Side-chain replacements in a minibinder against a DUF6597 protein

A tyrosine on a β strand stands out in this site, offering both an aromatic ring and a hydroxyl on a surface made largely of phenylalanine, leucine and methionine. It belongs to the target, a bacterial DUF6597 domain-containing transcriptional factor. All structures and outcomes here are computed, and statements about binding describe the quality of a predicted interface with no experiment behind them.

Target sequence, possibly a single domain of the protein: MNYKTFQPCSDLKSLVKCYWMLEVPASDYSERQRIVPDGCIEMAFILGDDIKRFTSRDAFILQPRAMVLGQTLEAFYIQPTGYVNTFAIRFYPYGFANFVTAPIHDLANKETPLAQLFGEIPSRELEQQIIPATDTAAADRRCRTIPLEQA

Starting minibinder, 76 residues: MSLLSKLLIALFQAIIDAAIANLFRNDDDDDDDGVSPDDVKSIYEFLKDFFKSNPEALEEIEKAYEEFEEIEEKRQ

Modelled complex:
Amino acid sequence: MNYKTFQPCSDLKSLVKCYWMLEVPASDYSERQRIVPDGCIEMAFILGDDIKRFTSRDAFILQPRAMVLGQTLEAFYIQPTGYVNTFAIRFYPYGFANFVTAPIHDLANKETPLAQLFGEIPSRELEQQIIPATDTAAADRRCRTIPLEQA
Amino acid sequence: MSLLSKLLIALFQAIIDAAIANLFRNDDDDDDDGVSPDDVKSIYEFLKDFFKSNPEALEEIEKAYEEFEEIEEKRQ
Repeated sequence: MNYKTFQPCSDLKSLVKCYWMLEVPASDYSERQRIVPDGCIEMAFILGDDIKRFTSRDAFILQPRAMVLGQTLEAFYIQPTGYVNTFAIRFYPYGFANFVTAPIHDLANKETPLAQLFGEIPSRELEQQIIPATDTAAADRRCRTIPLEQA
Repeated sequence: MSLLSKLLIALFQAIIDAAIANLFRNDDDDDDDGVSPDDVKSIYEFLKDFFKSNPEALEEIEKAYEEFEEIEEKRQ
């Protein structure tokens, strides 16, 4: 497990609370991890294998590879599907509001793909389907056998 | 250039600055918990794809990454 944090430069200190990076080998513990919100909006980039975010005890989505995680009022659960390599930016919410046209409360309690906020790609093409919480290894293998040739 | 583009470019530069600082850290215990060149490369490749339709932003991140590579090479 390799966890790193660093501070923004002086020009960004009023906008960015901090940056963080996490690398975890695929063979480490894969239990559901409870994430406690701190009132920040995060922009996150999943550079490793997919990460599940649980919508209930029995269902999850795969987090978008480039996303904004809006303000959350309650803890939520994630579970890596393999190798973890994540980079994230914690924003003060008031600072982040300047980069979007939608009200920031519309981003709350969910992941919004970065391309949906700032790009041309329809949300349907980027949105992950809710998947029943079953055998993670089997579900992960089924996802890996689907070709990822589409751009 | 959009505000998001400016933010992501500034972020990339901050990551590079952290990685440069780590390259010159006096570290005699093999602890590799700082920003690595592989971390910089992974983020660069993502930003290249993200900015593929934004030549101004591509130019900026490419300049920053080339400067980092030059510094890294000289460190060897």

In the starting model, the binder's first helix lays Leu3, Leu4 and Leu7 against target Phe91, Phe99 and Phe118. Binder Leu11 and Ala14 meet the tyrosine, Tyr19, while Ile15 and Ala18 reach target Phe6. A loop leads into the second helix, where binder Asp39 pairs with target Lys4, and binder Ile43, Phe46 and Phe50 cover more nonpolar surface. Each step modifies the best design so far, and its replacements are carried forward only if it ranks higher.

The first step, L11P/D33E, ranks lower than the starting design. Binder Leu11 had rested against target Tyr19 and Ile89, while Asp33 in the loop only grazed target Asn2 and Lys4. The variant cannot be placed reliably on the target. Proline lacks the amide hydrogen that a helix needs, which makes it the likelier cause, although this step does not separate the two replacements.

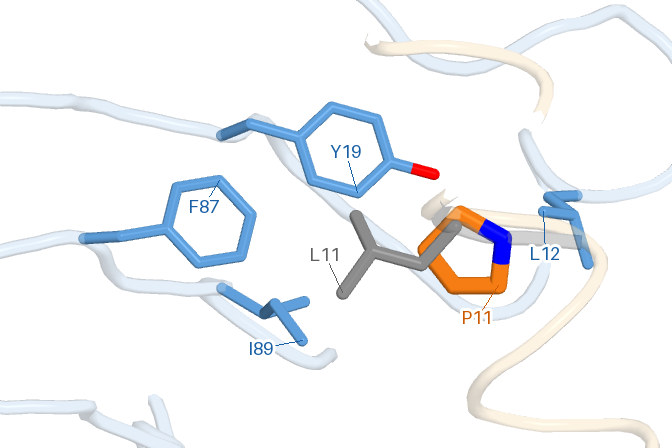
L11P laid onto the earlier pose, with the old side chain gray, the new one orange, and target Leu12, Tyr19, Phe87 and Ile89 blue. These views use one predicted model apiece and draw its polar contacts as dashes; the description keeps to bonds found in a majority of the models.

L7K is disfavored by the calculation. Leucine at this position in the first helix sits against target Phe91 and Phe99, and with lysine the model finds no dependable binding arrangement. A charged amine probably pays too much to shed its water in such a nonpolar spot.

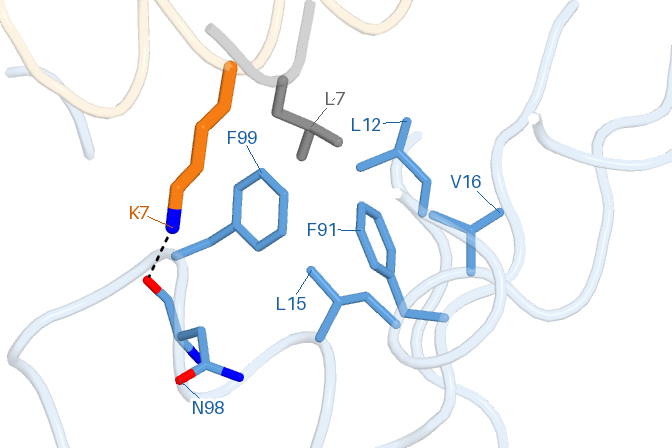
L7K among target Leu12, Leu15, Phe91 and Phe99.

With L7W, predicted affinity decreases. Tryptophan might seem a natural partner for target Phe91 and Phe99, yet the leucine's packing gives way to an uncertain placement of the whole binder. Nonpolar character alone is apparently insufficient, and the rigid indole may be too large for the space.

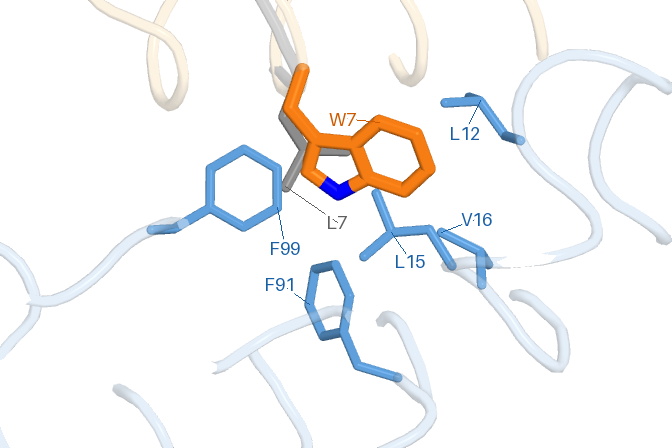
L7W on the earlier pose, near target Val16, Phe91 and Phe99.

I15R ranks far lower than the starting design. Binder Ile15, in the first helix, fits against the rings of target Phe6 and Phe87, whereas the arginine variant has no trustworthy bound model. Exchanging a compact hydrocarbon for a long, charged side chain plausibly spoils both the shape and the chemistry of that fit.

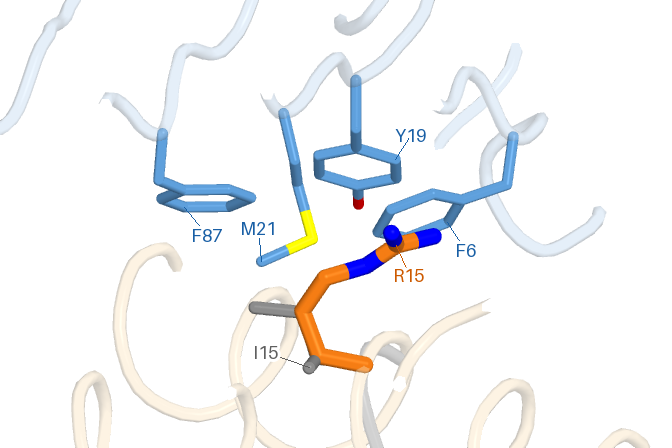
I15R on the earlier pose, with target Phe6, Tyr19, Met21 and Phe87.

L11D leaves predicted affinity about the same and is not kept. Like the leucine, binder Asp11 lies against target Tyr19 and Ile89, and it adds a hydrogen bond to the tyrosine. Elsewhere, binder Phe50 picks up target Ala66, and binder Phe51 reaches target Phe118. These gains may offset the cost of burying a carboxylate. Tolerance of so different a side chain also fits the idea that proline's difficulty here lies with the backbone.

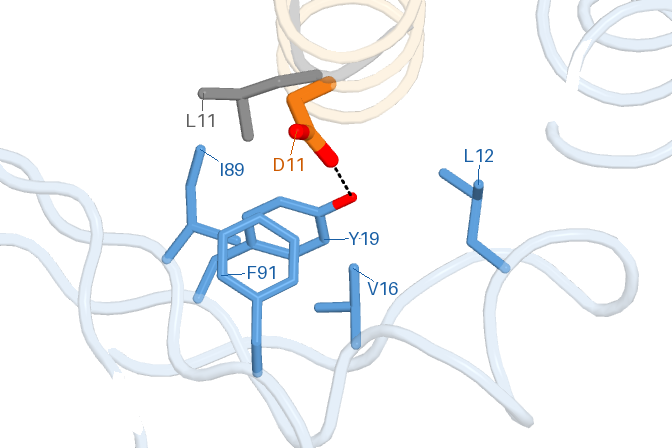
L11D with target Tyr19, Ile89 and Phe91, the old binder laid onto the new pose.

F46E is expected to hurt badly. Binder Phe46 projects from the second helix onto target Phe45 and Ala66, and with glutamate there the complex is no longer predicted with confidence. A carboxylate is presumably a poor substitute for a flat ring on this nonpolar strand surface.

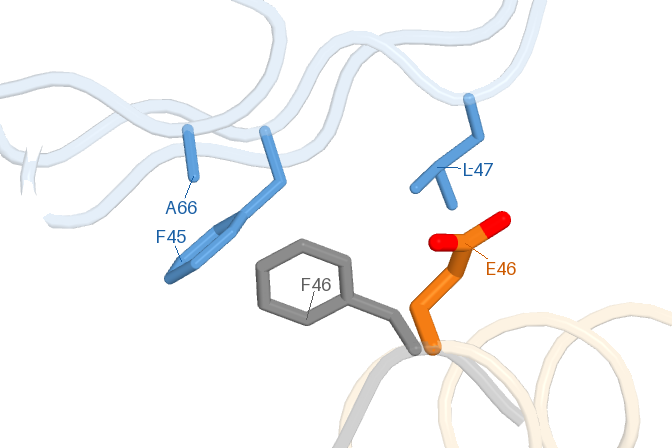
F46E on the earlier pose, facing target Phe45, Leu47 and Ala66.

F46Q is computed to be strongly unfavorable. Again the ring that covered target Phe45 and Ala66 is gone, and no reliable complex emerges. Glutamine resembles glutamate but is neutral, so charge alone cannot explain both results. Losing a large hydrophobic side chain to a polar one is the likelier common cause.

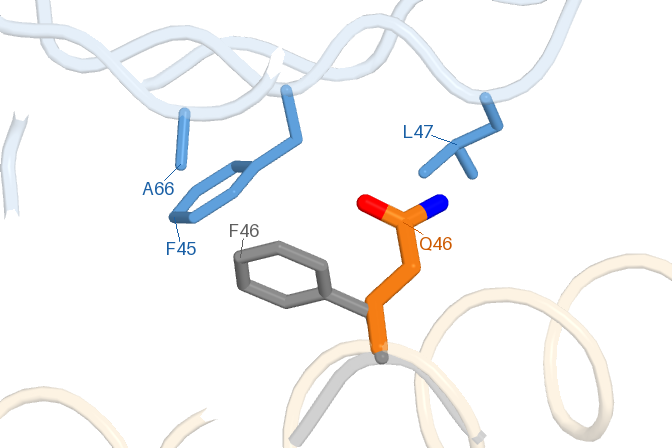
F46Q on the earlier pose, facing target Phe45, Leu47 and Ala66.

F50I ranks about level with the starting design, so phenylalanine stays. In the second helix, isoleucine retains the contact with target Leu114 and adds Phe118. Binder Leu4, Leu7 and Leu11 gain target Leu117, Phe96 and Phe91, respectively, while binder Ala14 loses target Tyr19. Position 50 seems to accept aliphatic bulk as readily as a ring.

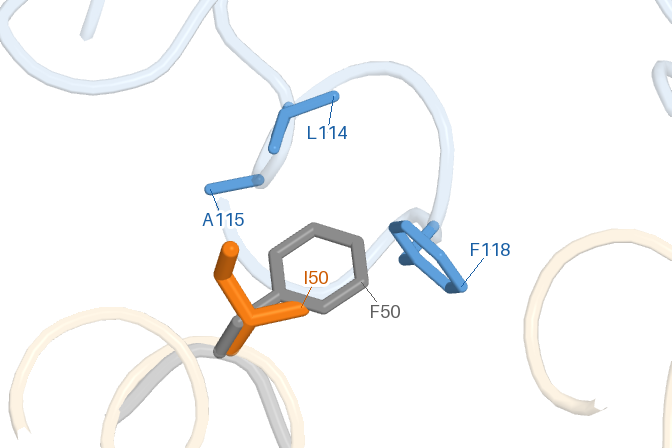
F50I with target Leu114, Ala115 and Phe118, the old binder laid onto the new pose.

For L4T, predicted affinity decreases sharply. Binder Leu4, near the beginning of the first helix, leans on target Phe118, and the threonine variant settles into no convincing position. Threonine is shorter, more polar and less suited to a helix, so it may both fall short of the ring and loosen this end of the binder.

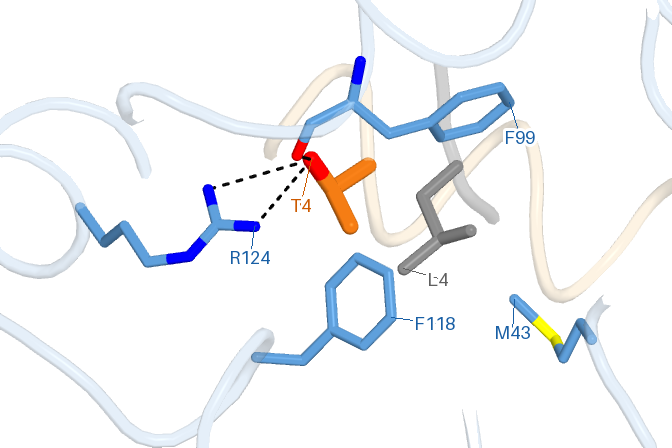
L4T near target Met43, Phe99, Phe118 and Arg124.

A14D is strongly favored by the calculation and becomes the best design so far. Alanine at this first-helix position touched only target Tyr19. Aspartate hydrogen-bonds to that tyrosine and to the backbone of target Cys9, and it nestles against Cys9, Leu12 and Tyr19. Binder Leu4 also gains target Leu117, and binder Leu8 gains target Leu114. The likely explanation is that a loop backbone and a tyrosine hydroxyl offer hydrogen-bond donors that a methyl group cannot use but a short carboxylate can. Unlike L11D, this replacement reaches the tyrosine without giving up a large nonpolar side chain.

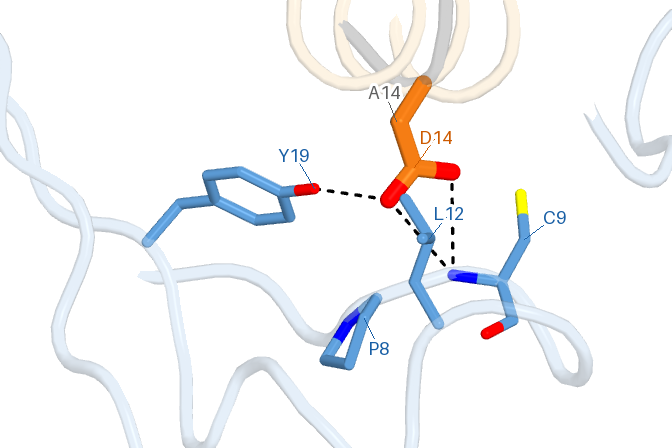
A14D with target Pro8, Cys9, Leu12 and Tyr19, the old binder laid onto the new pose.

D39Y, made on the A14D design, ranks lower. Binder Asp39, early in the second helix, forms a salt bridge with target Lys4 and touches Met21. Tyrosine keeps the methionine contact and hydrogen-bonds to target Asn85, but the salt bridge disappears. In the binder loop, Gly34 loses its backbone hydrogen bond to target Lys4, and Val35 leaves target Met21. These losses appear to outweigh the new bond and an added contact between binder Ile15 and target Tyr19.

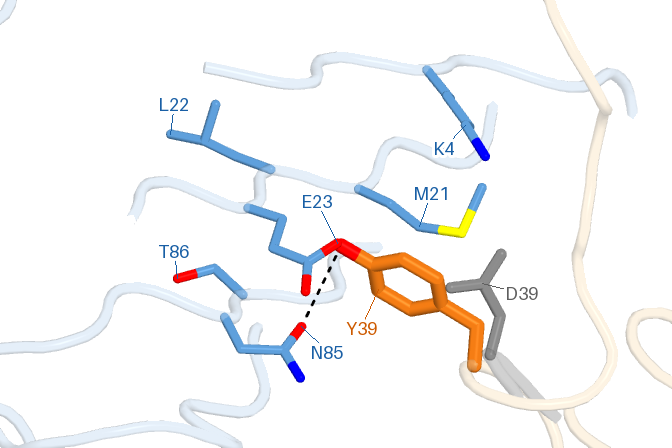
D39Y beside target Lys4, Met21 and Asn85.

S36A makes no appreciable difference to the ranking and is set aside. Serine and alanine in this binder loop position both just skim target Lys4. Binder Leu8 loses its contacts with target Leu114 and Phe118, without an evident penalty.

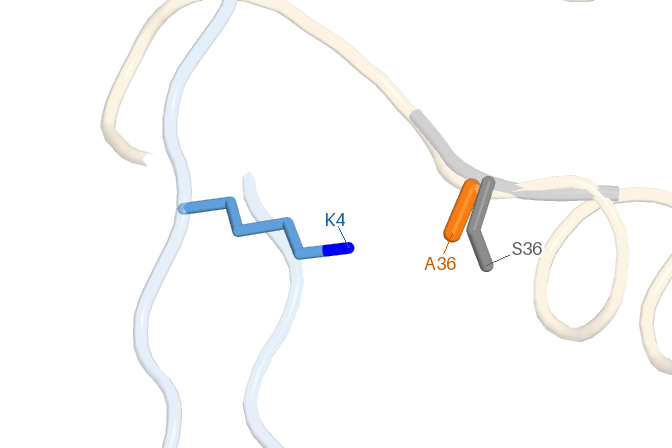
S36A beside target Lys4.

I71M is computed to be neutral, and isoleucine is retained. The position lies in the binder's third helix, where neither side chain holds a persistent contact with the target, so there is probably little at the interface for it to alter.

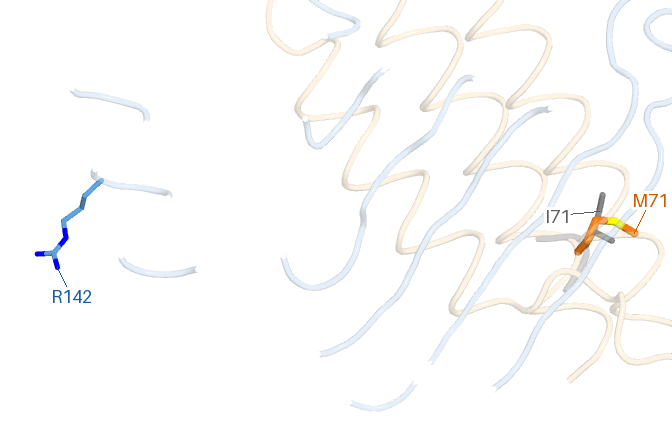
I71M shown with target Arg142.

L7A is expected to hurt relative to the A14D design. Alanine still touches target Phe99 but no longer reaches Phe91. Together with lysine and tryptophan, this suggests that binder position 7 needs a nonpolar side chain of intermediate size, long enough to span the rings and small enough to fit among them.

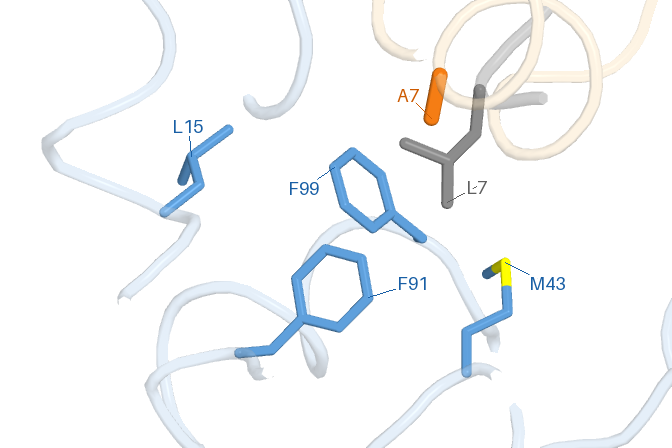
L7A among target Leu15, Met43, Phe91 and Phe99.

A10L is neither favored nor disfavored, and it is not carried forward. Binder Ala10, in the first helix, only brushes target Leu12, and leucine does no more. The extra hydrocarbon apparently finds little to cover from this position.

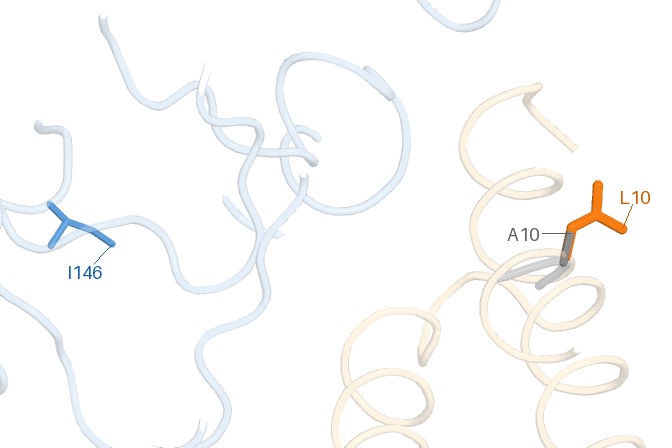
A10L shown with target Ile146.

After D17E, predicted affinity is essentially unchanged, so aspartate remains. The longer side chain turns a glancing approach from the first helix to target Cys9 into real packing. It carries the same charge, and the added contact may be too peripheral to matter.

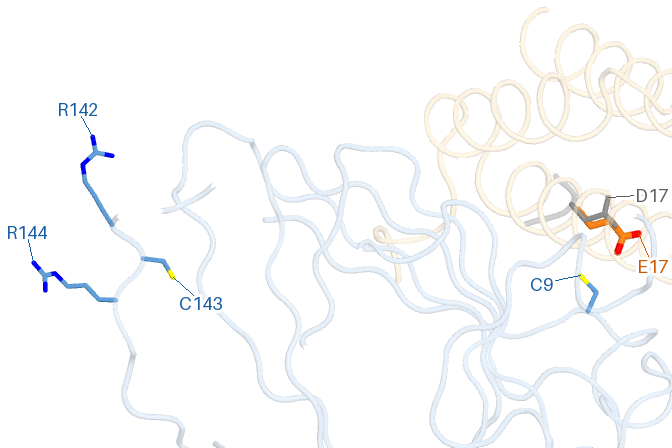
D17E with target Cys9, Arg142, Cys143 and Arg144.

L3M/L47W ranks higher, and both replacements join A14D in the best design so far. In the A14D design, binder Leu3 only grazes target Asn98 and Phe99, and binder Leu47 in the second helix scarcely reaches target Phe45. Now Met3 settles on Phe99 and Trp47 on Phe45. The greater reach of a flexible methionine and a broad indole plausibly closes gaps over these target rings. Because they arrive together, the gain cannot be assigned to either one.

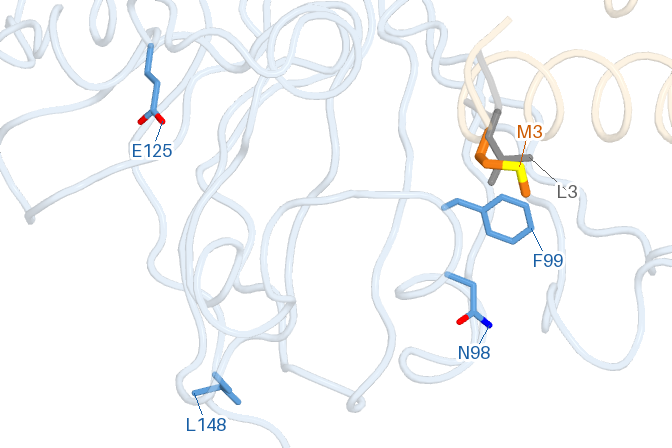
L3M near target Asn98, Phe99, Glu125 and Leu148.

S36A, now made on L3M/A14D/L47W, is computed to be favorable and is carried forward. Position 36 still makes only marginal contact with target Lys4, so its own contacts do not explain the result. Elsewhere, binder Asp14 gains target Pro8, binder Ile15 gains target Tyr19, and binder Asp32 gains target Phe6, while the backbone hydrogen bond from binder Gly34 to Lys4 is lost. Alanine may let the loop settle differently. Since the same replacement was neutral earlier, its effect seems to depend on the rest of the sequence.

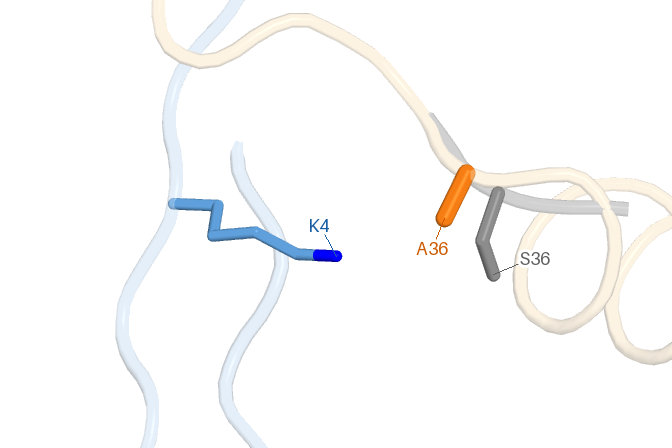
S36A shown with target Lys4.

With G34V/D39Q, predicted affinity decreases, and neither replacement is kept. In the binder loop, Gly34 lightly touches target Thr5 and Phe6, and valine lightly touches Lys4 instead. Binder Gln39 stays against target Met21 but cannot form the salt bridge to Lys4. Binder Ile15 also loses target Phe6 and Tyr19, and binder Asp32 loses Phe6. The missing charge pair echoes D39Y, but valine could also restrict a loop that relies on glycine's flexibility, and the two effects are not separated.

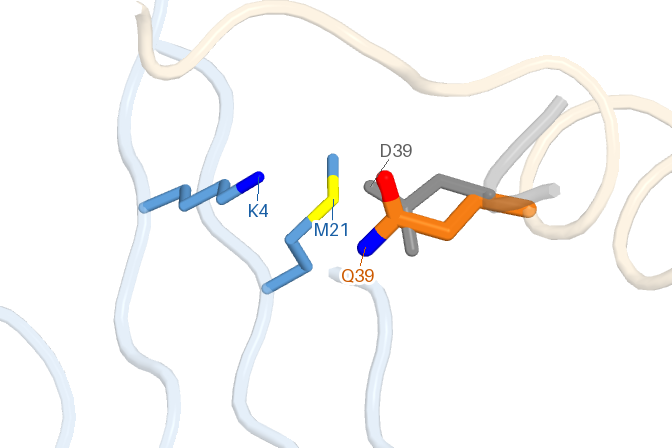
D39Q beside target Lys4 and Met21.

The best design overall is L3M/A14D/S36A/L47W, which ranks far higher than the starting design and has a confidently predicted interface.

Final sequence: MSMLSKLLIALFQDIIDAAIANLFRNDDDDDDDGVAPDDVKSIYEFWKDFFKSNPEALEEIEKAYEEFEEIEEKRQ

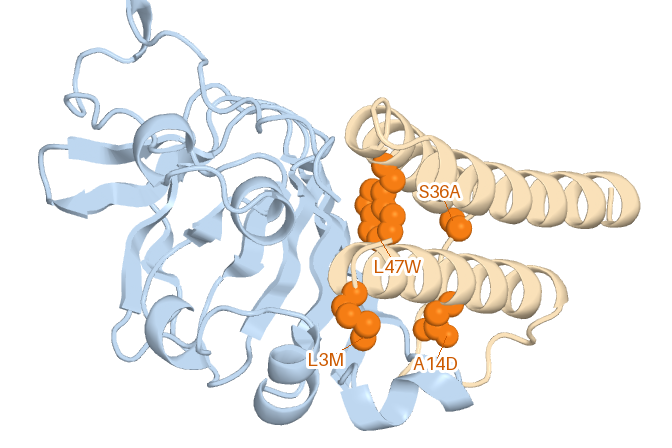
The final complex, with the target pale blue, the binder pale orange, and side chains that differ from the start as orange spheres.

Against this target, the predictions favor two helices presenting a broad nonpolar face, with acidic residues placed where the target offers them partners. On the binder's first helix, that means leucine at position 4 for target Leu117 and Phe118, a medium-sized aliphatic residue at 7 for target Phe91, Phe96 and Phe99, and isoleucine at 15 for target Phe6, Tyr19 and Phe87. On the second, it means phenylalanine at 46 over target Phe45 and Ala66, with either phenylalanine or isoleucine at 50. Methionine at 3 and tryptophan at 47 are favored as a pair, and alanine at 36 is favored once they are present.

The clearest predicted gain comes from aspartate at binder position 14, hydrogen-bonded to target Tyr19 and the backbone of Cys9. Aspartate at 39, opposite target Lys4, also appears worth keeping, while position 11 accepts leucine or aspartate. The calculations argue against polar or charged replacements at binder positions 4, 7, 15 and 46, against a much larger or smaller residue at 7, and probably against proline within the first helix. The replacements tried at 10, 17 and 71, at the edge of the interface or away from it, are expected to change little.